A histidine on a surface loop of the bacterial small ribosomal subunit protein uS8 is the landmark of this site, with the heavy-chain loops of an antibody Fv gathered around it. Every structure and outcome here is computed, and none has been tested at the bench.

Target sequence: MMTDPIADMLTRIRNAHLALHKEVSVPSSKMKEAIAAILKQEGYVDDVTVEDRNINIQLKYFKGKPAIEGLKRMSKPGRRVYVGAHEIPRVQNGLGICILSTSHGVLAGDKAHQMKVGGELLCEIW

Starting design: VH: QVQLVQSGAEVKKPGASVKVSCKAFGYSFTDYAIHWVRQAPGQGLEWVGWIDPKNGNTNYAQKFQGRVTMTRDTSISTAYMELSRLRSDDTAVYYCARIPESGYSLAIWGQGTMVTVSS VL: DIQMTQSPSSVSASVGDRVTIACRASESIGLYLNWYQQRPGKAPQLLIYAALLLISGVPSRFSGSGSGTDFTLTINSLQPEDFATYYCQQTYGLSLTFGGGTKLEIK

This is the structural model for those sequences.
Amino acid sequence: MMTDPIADMLTRIRNAHLALHKEVSVPSSKMKEAIAAILKQEGYVDDVTVEDRNINIQLKYFKGKPAIEGLKRMSKPGRRVYVGAHEIPRVQNGLGICILSTSHGVLAGDKAHQMKVGGELLCEIW
Amino acid sequence: QVQLVQSGAEVKKPGASVKVSCKAFGYSFTDYAIHWVRQAPGQGLEWVGWIDPKNGNTNYAQKFQGRVTMTRDTSISTAYMELSRLRSDDTAVYYCARIPESGYSLAIWGQGTMVTVSS
Amino acid sequence: DIQMTQSPSSVSASVGDRVTIACRASESIGLYLNWYQQRPGKAPQLLIYAALLLISGVPSRFSGSGSGTDFTLTINSLQPEDFATYYCQQTYGLSLTFGGGTKLEIK
């Protein structure tokens, strides 16, 4: 089975939240940095900083519970998932988000829909 | 090595059109959007629009709607920007730029094409 | 269109100084903001995307901060090669817009 760096990032975030950690560190890549930026933008994490080789994510809690309720890896090495602009899912009936890799970069699903672009469905966050 | 190479300088009269080319090297041309940005002498940067080379879809700044046409030829990995009904205030350096693989930003720029509009 | 206002329009500084450049959006743009450096006679170069994230190869003396409407580019310990014009750009709207630029001059 091929290594999946995005799945690794999501797993590290999930595990850190279950342990009630204040922050989590993941090995940096341009793709993971873009995903982390969207998590910050959408209010799922408190802060994102990038050090030489790591992304440091300040985890967000609301009344002692993780702001991120769930994370799901969608497109995987070995089974990629692509969607057109009209096929972008509405995660949790609009209460969550999805993240796409597009010809315009990594975008949140609502931004991609606004731009009328599709792409690879990377993950869903709620 | 990823790069964008643009066509040479142009001198045009008011009312004419100009077509600037942007040839892509070192990557799969259809995988990334191409943006056009201009800069009048001594002035700031002004976004003109983008084209998605995969399908030819475009998005233009409102200021240029009706005067700009962006096209591409995927067989030669080349994007084009045509600006019609030229005015003296269209005198500028015109850049093409590419979106990177990750962030929505302009990471790779062509060298620029000077377009001069004068009578 | 979303208007981007940069201040100051120019700044004079010495090598080793700390310089701060501000960018304000006419409406909230979240983190959809990029910073570019343009040296005289050259095409712009991307420095920072998503308001916060340095592009690979950009010196760590550059940093970006802010969200919503107010953004800052900071250069710690200014170097001779940093004398250039700096532009912010929003990517929140369907039409992208640049700030007016900040020219950073020596001395």

Binder residues carry H: or L: for the heavy or light chain and are numbered sequentially along each chain; target residues have no prefix. The histidine, H104, lies against H:A33, H:W50, H:I99 and H:Y104. The light chain covers helical surfaces, one bearing E33, K40 and Q41, the other K111, Q114 and M115. Each design is made from the best design so far and judged against it, and only improvements carry forward.

Design 1 is H:Y104→D, replacing a CDR-H3 tyrosine that rests against H104, L107, K111 and M115. The variant shows a large loss in predicted affinity. Aspartate only grazes H104, G105 and L107, and the backbone hydrogen bond from H:S102 to V106 disappears. A short, charged side chain probably cannot cover this largely nonpolar patch.

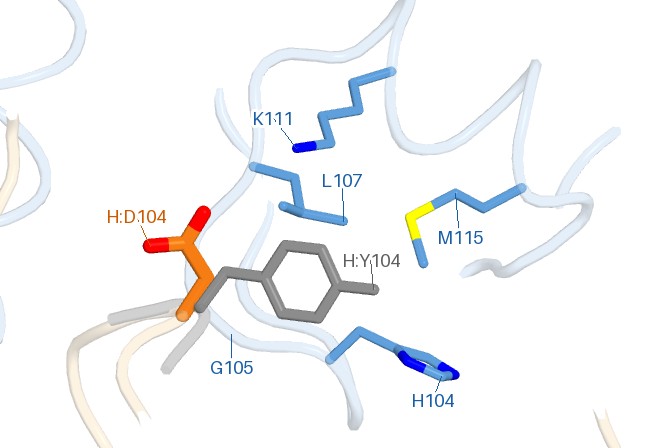
H:Y104→D with H104, L107, K111 and M115, showing the old side chain in gray, the new in orange and target residues in blue. Each close-up shows one of several predicted models, with close polar atoms joined by dashes; some don't hold up in repeat predictions, and the text doesn't count them.

Design 2 is H:S102→V/L:I55→Q. The serine meets K30 and bonds to the V106 backbone, while the CDR-L2 isoleucine has no steady contact. This binder is predicted to be stronger, and both swaps carry forward. Valine keeps the serine's contacts and adds packing against M31, A34 and V106; glutamine just brushes K30, and L:L52 now reaches K40. Better nonpolar packing is a plausible cause, though neither swap is tested alone.

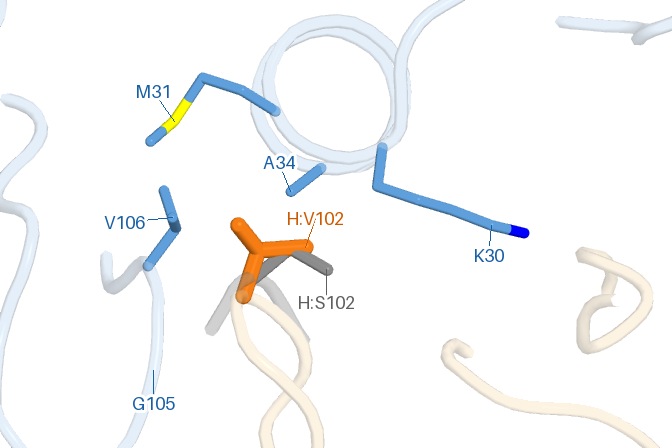
H:S102→V with K30, M31, A34 and V106.

Design 3 is H:G103→Q/L:L52→F. The CDR-H3 glycine skims H104 and G105, and the CDR-L2 leucine leans on K40. In the model, the pair appears to boost binding, giving a new best design so far. Glutamine stays at the margin, while phenylalanine spans K40 and V48. The ring may cover more nonpolar surface, but the gain belongs to the pair.

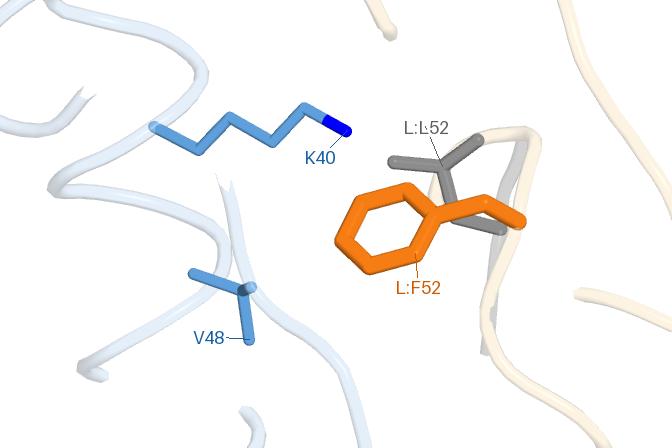
L:L52→F with K40 and V48.

Design 4 is H:Y104→F/L:G93→L, changing the tyrosine on the L107 patch and a CDR-L3 glycine now in light contact with K111. The swaps seem to diminish predicted affinity. Both new residues keep the same partners, so contacts do not explain the drop; the missing hydroxyl or the added leucine could be responsible.

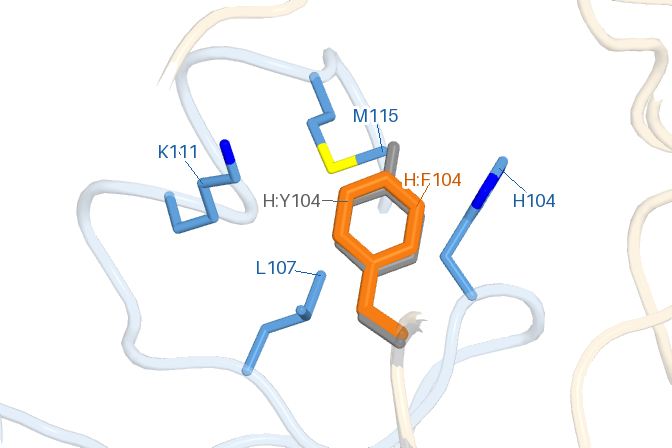
H:Y104→F with H104, L107, K111 and M115.

Design 5 is H:Y104→T/L:F52→W, altering that same tyrosine and the ring over K40 and V48. The model says this greatly weakens the interface. Tryptophan retains both partners, whereas threonine holds only L107. Lost coverage at H:104 is the likelier cause, echoing the aspartate result.

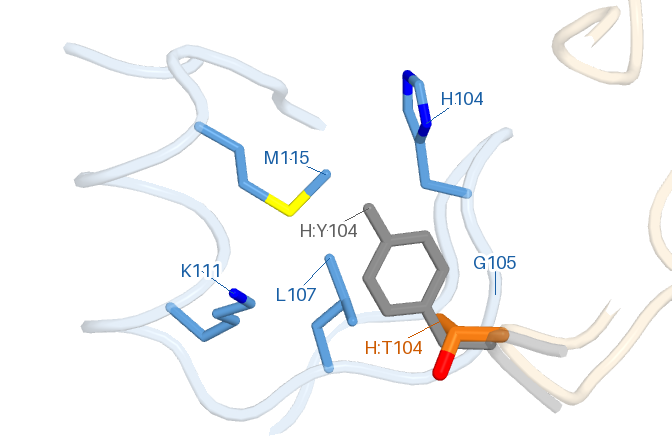
H:Y104→T with H104, L107, K111 and M115.

Design 6 is L:F52→A/L:L53→R. The phenylalanine covers K40 and V48, and its neighbor brushes E33, A37 and V50. The resulting binder is predicted to be far weaker. Alanine makes no steady contact, and arginine forms a salt bridge with E33 while L:Y49 loses its hydrogen bond there. The new charge pair apparently cannot repay what is lost.

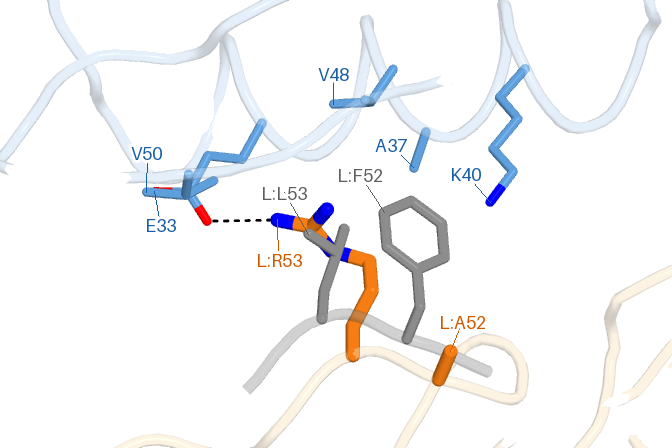
L:F52→A/L:L53→R with E33, A37, K40, V48 and V50.

Design 7 is H:V102→M/L:Y32→G. The valine sits among K30, M31, A34 and V106, and the CDR-L1 tyrosine lies against Q41. The combination appears to compromise modelled binding. Methionine keeps the backbone bond but loses A34, glycine hardly reaches Q41, and contacts around K111 and M115 rearrange. Poorer packing at either position could account for it.

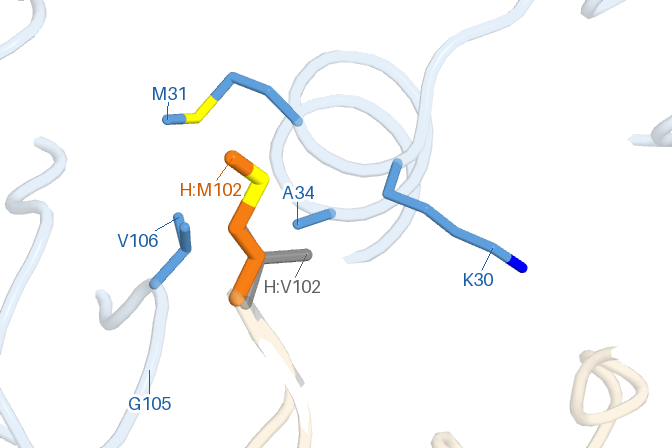
H:V102→M with K30, M31, A34 and V106.

Design 8 is H:Y104→F/L:F52→R, returning to the rings that face L107 and V48, respectively. Predicted affinity falls. Phenylalanine keeps the tyrosine's partners, while arginine makes a salt bridge with D47 but sits close to the positive K40. Repulsion and lost ring packing may contribute, as may the missing hydroxyl.

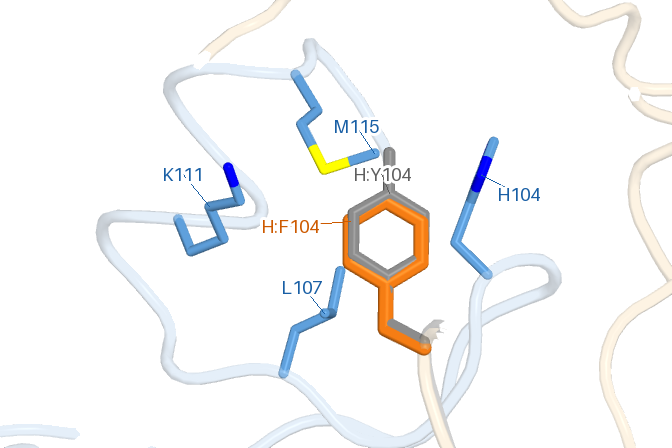
H:Y104→F with H104, L107, K111 and M115.

Design 9 is H:E101→V/L:F52→L. The CDR-H3 glutamate has no steady partner, and the phenylalanine covers K40 and V48. These swaps seem to cut computed affinity sharply. Valine gains L107 and a backbone bond to H104, but H:I99 leaves H104 and H:V102 leaves K30 and M31. Leucine only skims K40. A shift in how CDR-H3 sits probably compounds the loss of the ring.

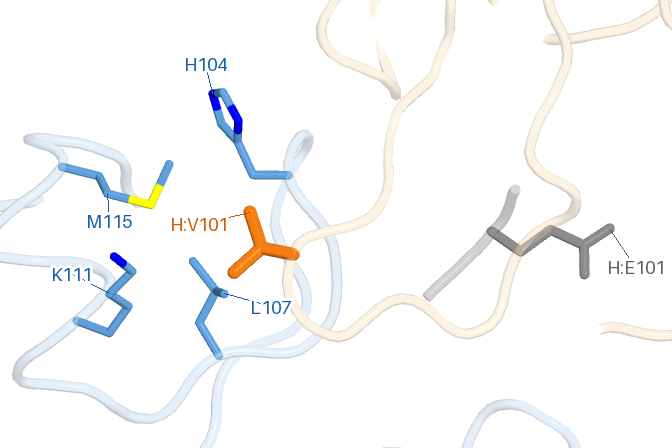
H:E101→V with H104, L107, K111 and M115, the old binder overlaid on the new pose.

Design 10 is L:Y49→F, at a framework tyrosine that hydrogen bonds to E33. The model says the interface is about as strong as before, so the swap is not kept. Phenylalanine loses that bond and grazes A34, while the L:G93 backbone bonds to K111. The hydroxyl looks dispensable, perhaps because water serves E33 equally well.

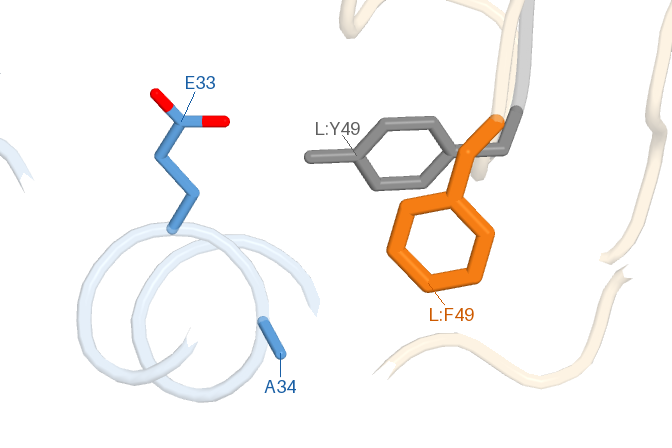
L:Y49→F with E33 and A34.

Design 11 is L:Y49→N/L:G93→Q, replacing that partner of E33 and the glycine beside K111. The variant comes out roughly level in predicted affinity. Asparagine has no steady contact, glutamine touches K111 lightly, and L:F52 gains A37. Neither the ring at L:49 nor glycine at L:93 appears essential.

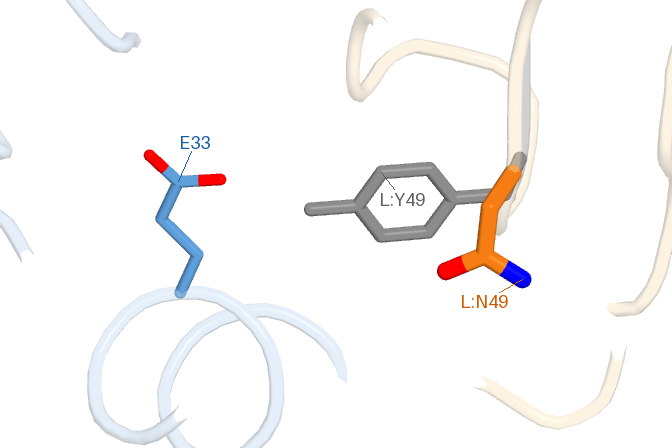
L:Y49→N with E33.

Design 12 is H:A33→Y/H:Q103→H. The CDR-H1 alanine lies against H104 and makes a backbone bond with S103; the glutamine skims H104 and G105. This binder is predicted to be much weaker. Tyrosine contacts S103 and H104 without the backbone bond, and the new histidine stays peripheral. H:D52 also loses its bond to S103, and H:Y104 loses L107. The bulky ring plausibly pries this close fit apart.

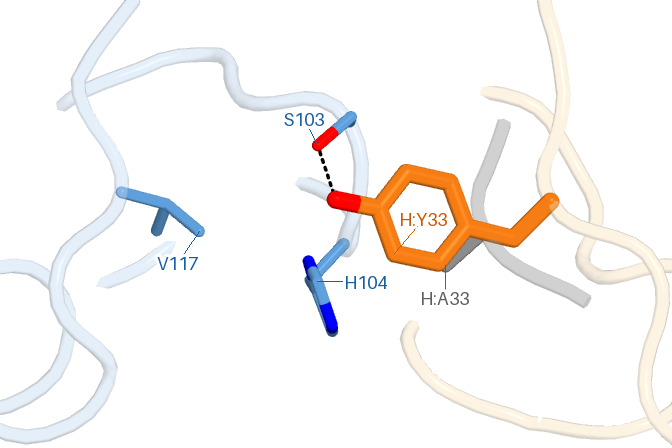
H:A33→Y with S103, H104 and V117.

Design 13 is L:Y92→L/L:G93→L. The CDR-L3 tyrosine bonds to K111 through its backbone, and the glycine brushes that lysine. By prediction, the pair severely compromises binding. Both contacts survive, leaving the drop unexplained. L:G93→L also occurs in design 4, which makes it a suspect without isolating it.

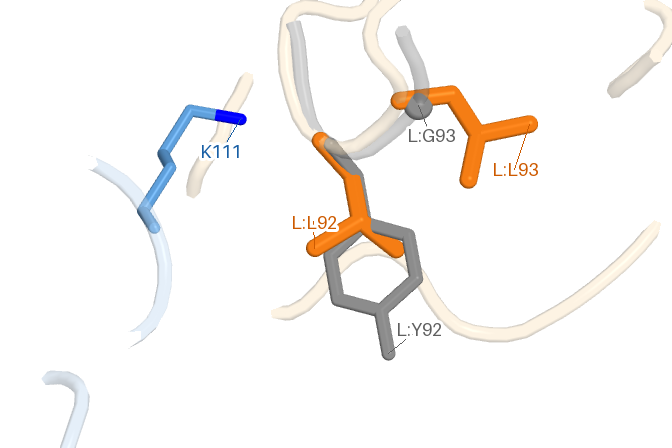
L:Y92→L/L:G93→L with K111.

Design 14 is L:G30→I/L:F52→S, changing a CDR-L1 glycine at the edge of Q41 and the ring over K40 and V48. The swaps seem to lower predicted affinity. Isoleucine remains marginal, and serine hydrogen bonds to K40 but gives up V48. Gains elsewhere, including a bond from L:Y32 to E42, may be too little to replace the ring.

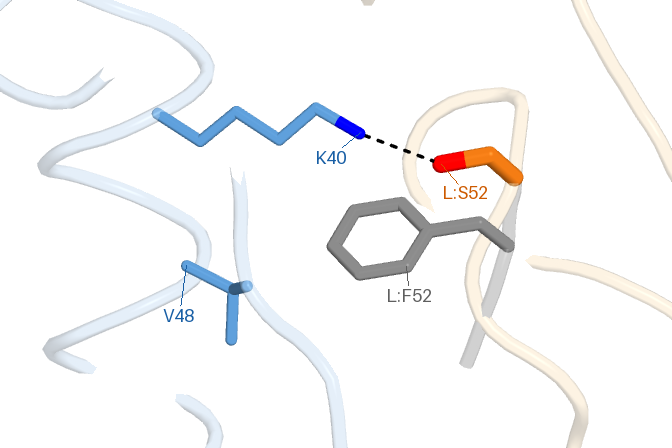
L:F52→S with K40 and V48.

Design 15 is H:A107→G, at a CDR-H3 alanine with no steady target contact. The model says this strengthens the interface, and the swap carries forward. Glycine makes no steady contact either, while H:Y104 loses K111 and L:Y49 loses its bond to E33. Contacts do not explain the gain; glycine may let the loop settle more comfortably.

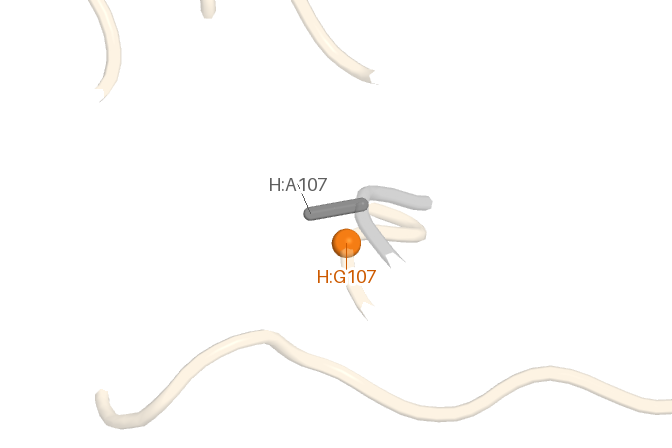
H:A107→G, with no target residue near enough to draw.

Design 16 is H:D31→K/H:Q103→L. The CDR-H1 aspartate grazes S103, and the glutamine now skims K30 and H104. Predicted affinity is about unchanged, so neither swap is kept. The light contacts persist, with leucine also brushing A34. Both positions seem too peripheral for these changes to matter much.

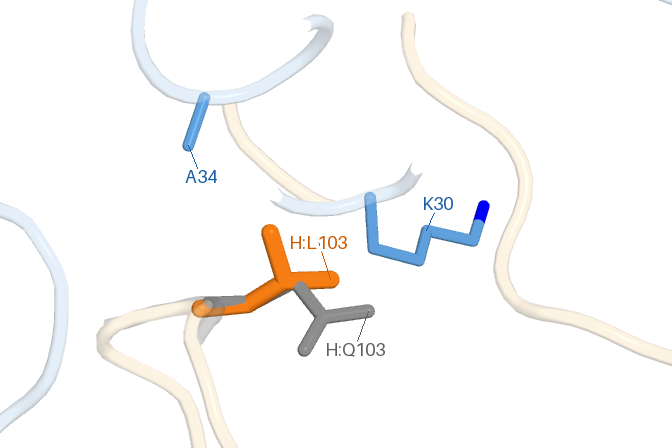
H:Q103→L with K30 and A34.

The best overall is design 15, predicted to be far better than the start. It carries H:S102→V/H:G103→Q/H:A107→G/L:L52→F/L:I55→Q.

Final design: VH: QVQLVQSGAEVKKPGASVKVSCKAFGYSFTDYAIHWVRQAPGQGLEWVGWIDPKNGNTNYAQKFQGRVTMTRDTSISTAYMELSRLRSDDTAVYYCARIPEVQYSLGIWGQGTMVTVSS VL: DIQMTQSPSSVSASVGDRVTIACRASESIGLYLNWYQQRPGKAPQLLIYAAFLLQSGVPSRFSGSGSGTDFTLTINSLQPEDFATYYCQQTYGLSLTFGGGTKLEIK

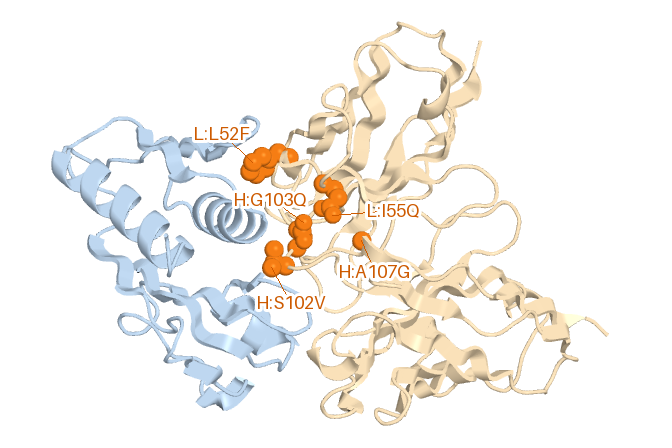
The final complex, with the target pale blue, the binder pale orange and side chains that differ from the start as orange spheres.

For this target, the predictions favor well-fitted nonpolar side chains supported by backbone hydrogen bonds. The clearest preferences are tyrosine at H:104, covering H104, L107 and M115, and glycine at H:107, away from the contact surface. Paired swaps point to a compact valine at H:102 against K30, M31 and V106, phenylalanine at L:52 across K40 and V48, and a small residue at H:33, where the backbone and nearby H:D52 bond to S103. The best design also keeps L:L31 and L:Y32 against Q41, and the backbone of L:91 to L:93 bonded to K111. There appears to be latitude at L:49, H:31 and H:103. The predictions argue against short polar residues at H:104, bulk at H:33, paired leucines at L:92 and L:93, and trading the L:52 ring for a salt bridge or hydrogen bond.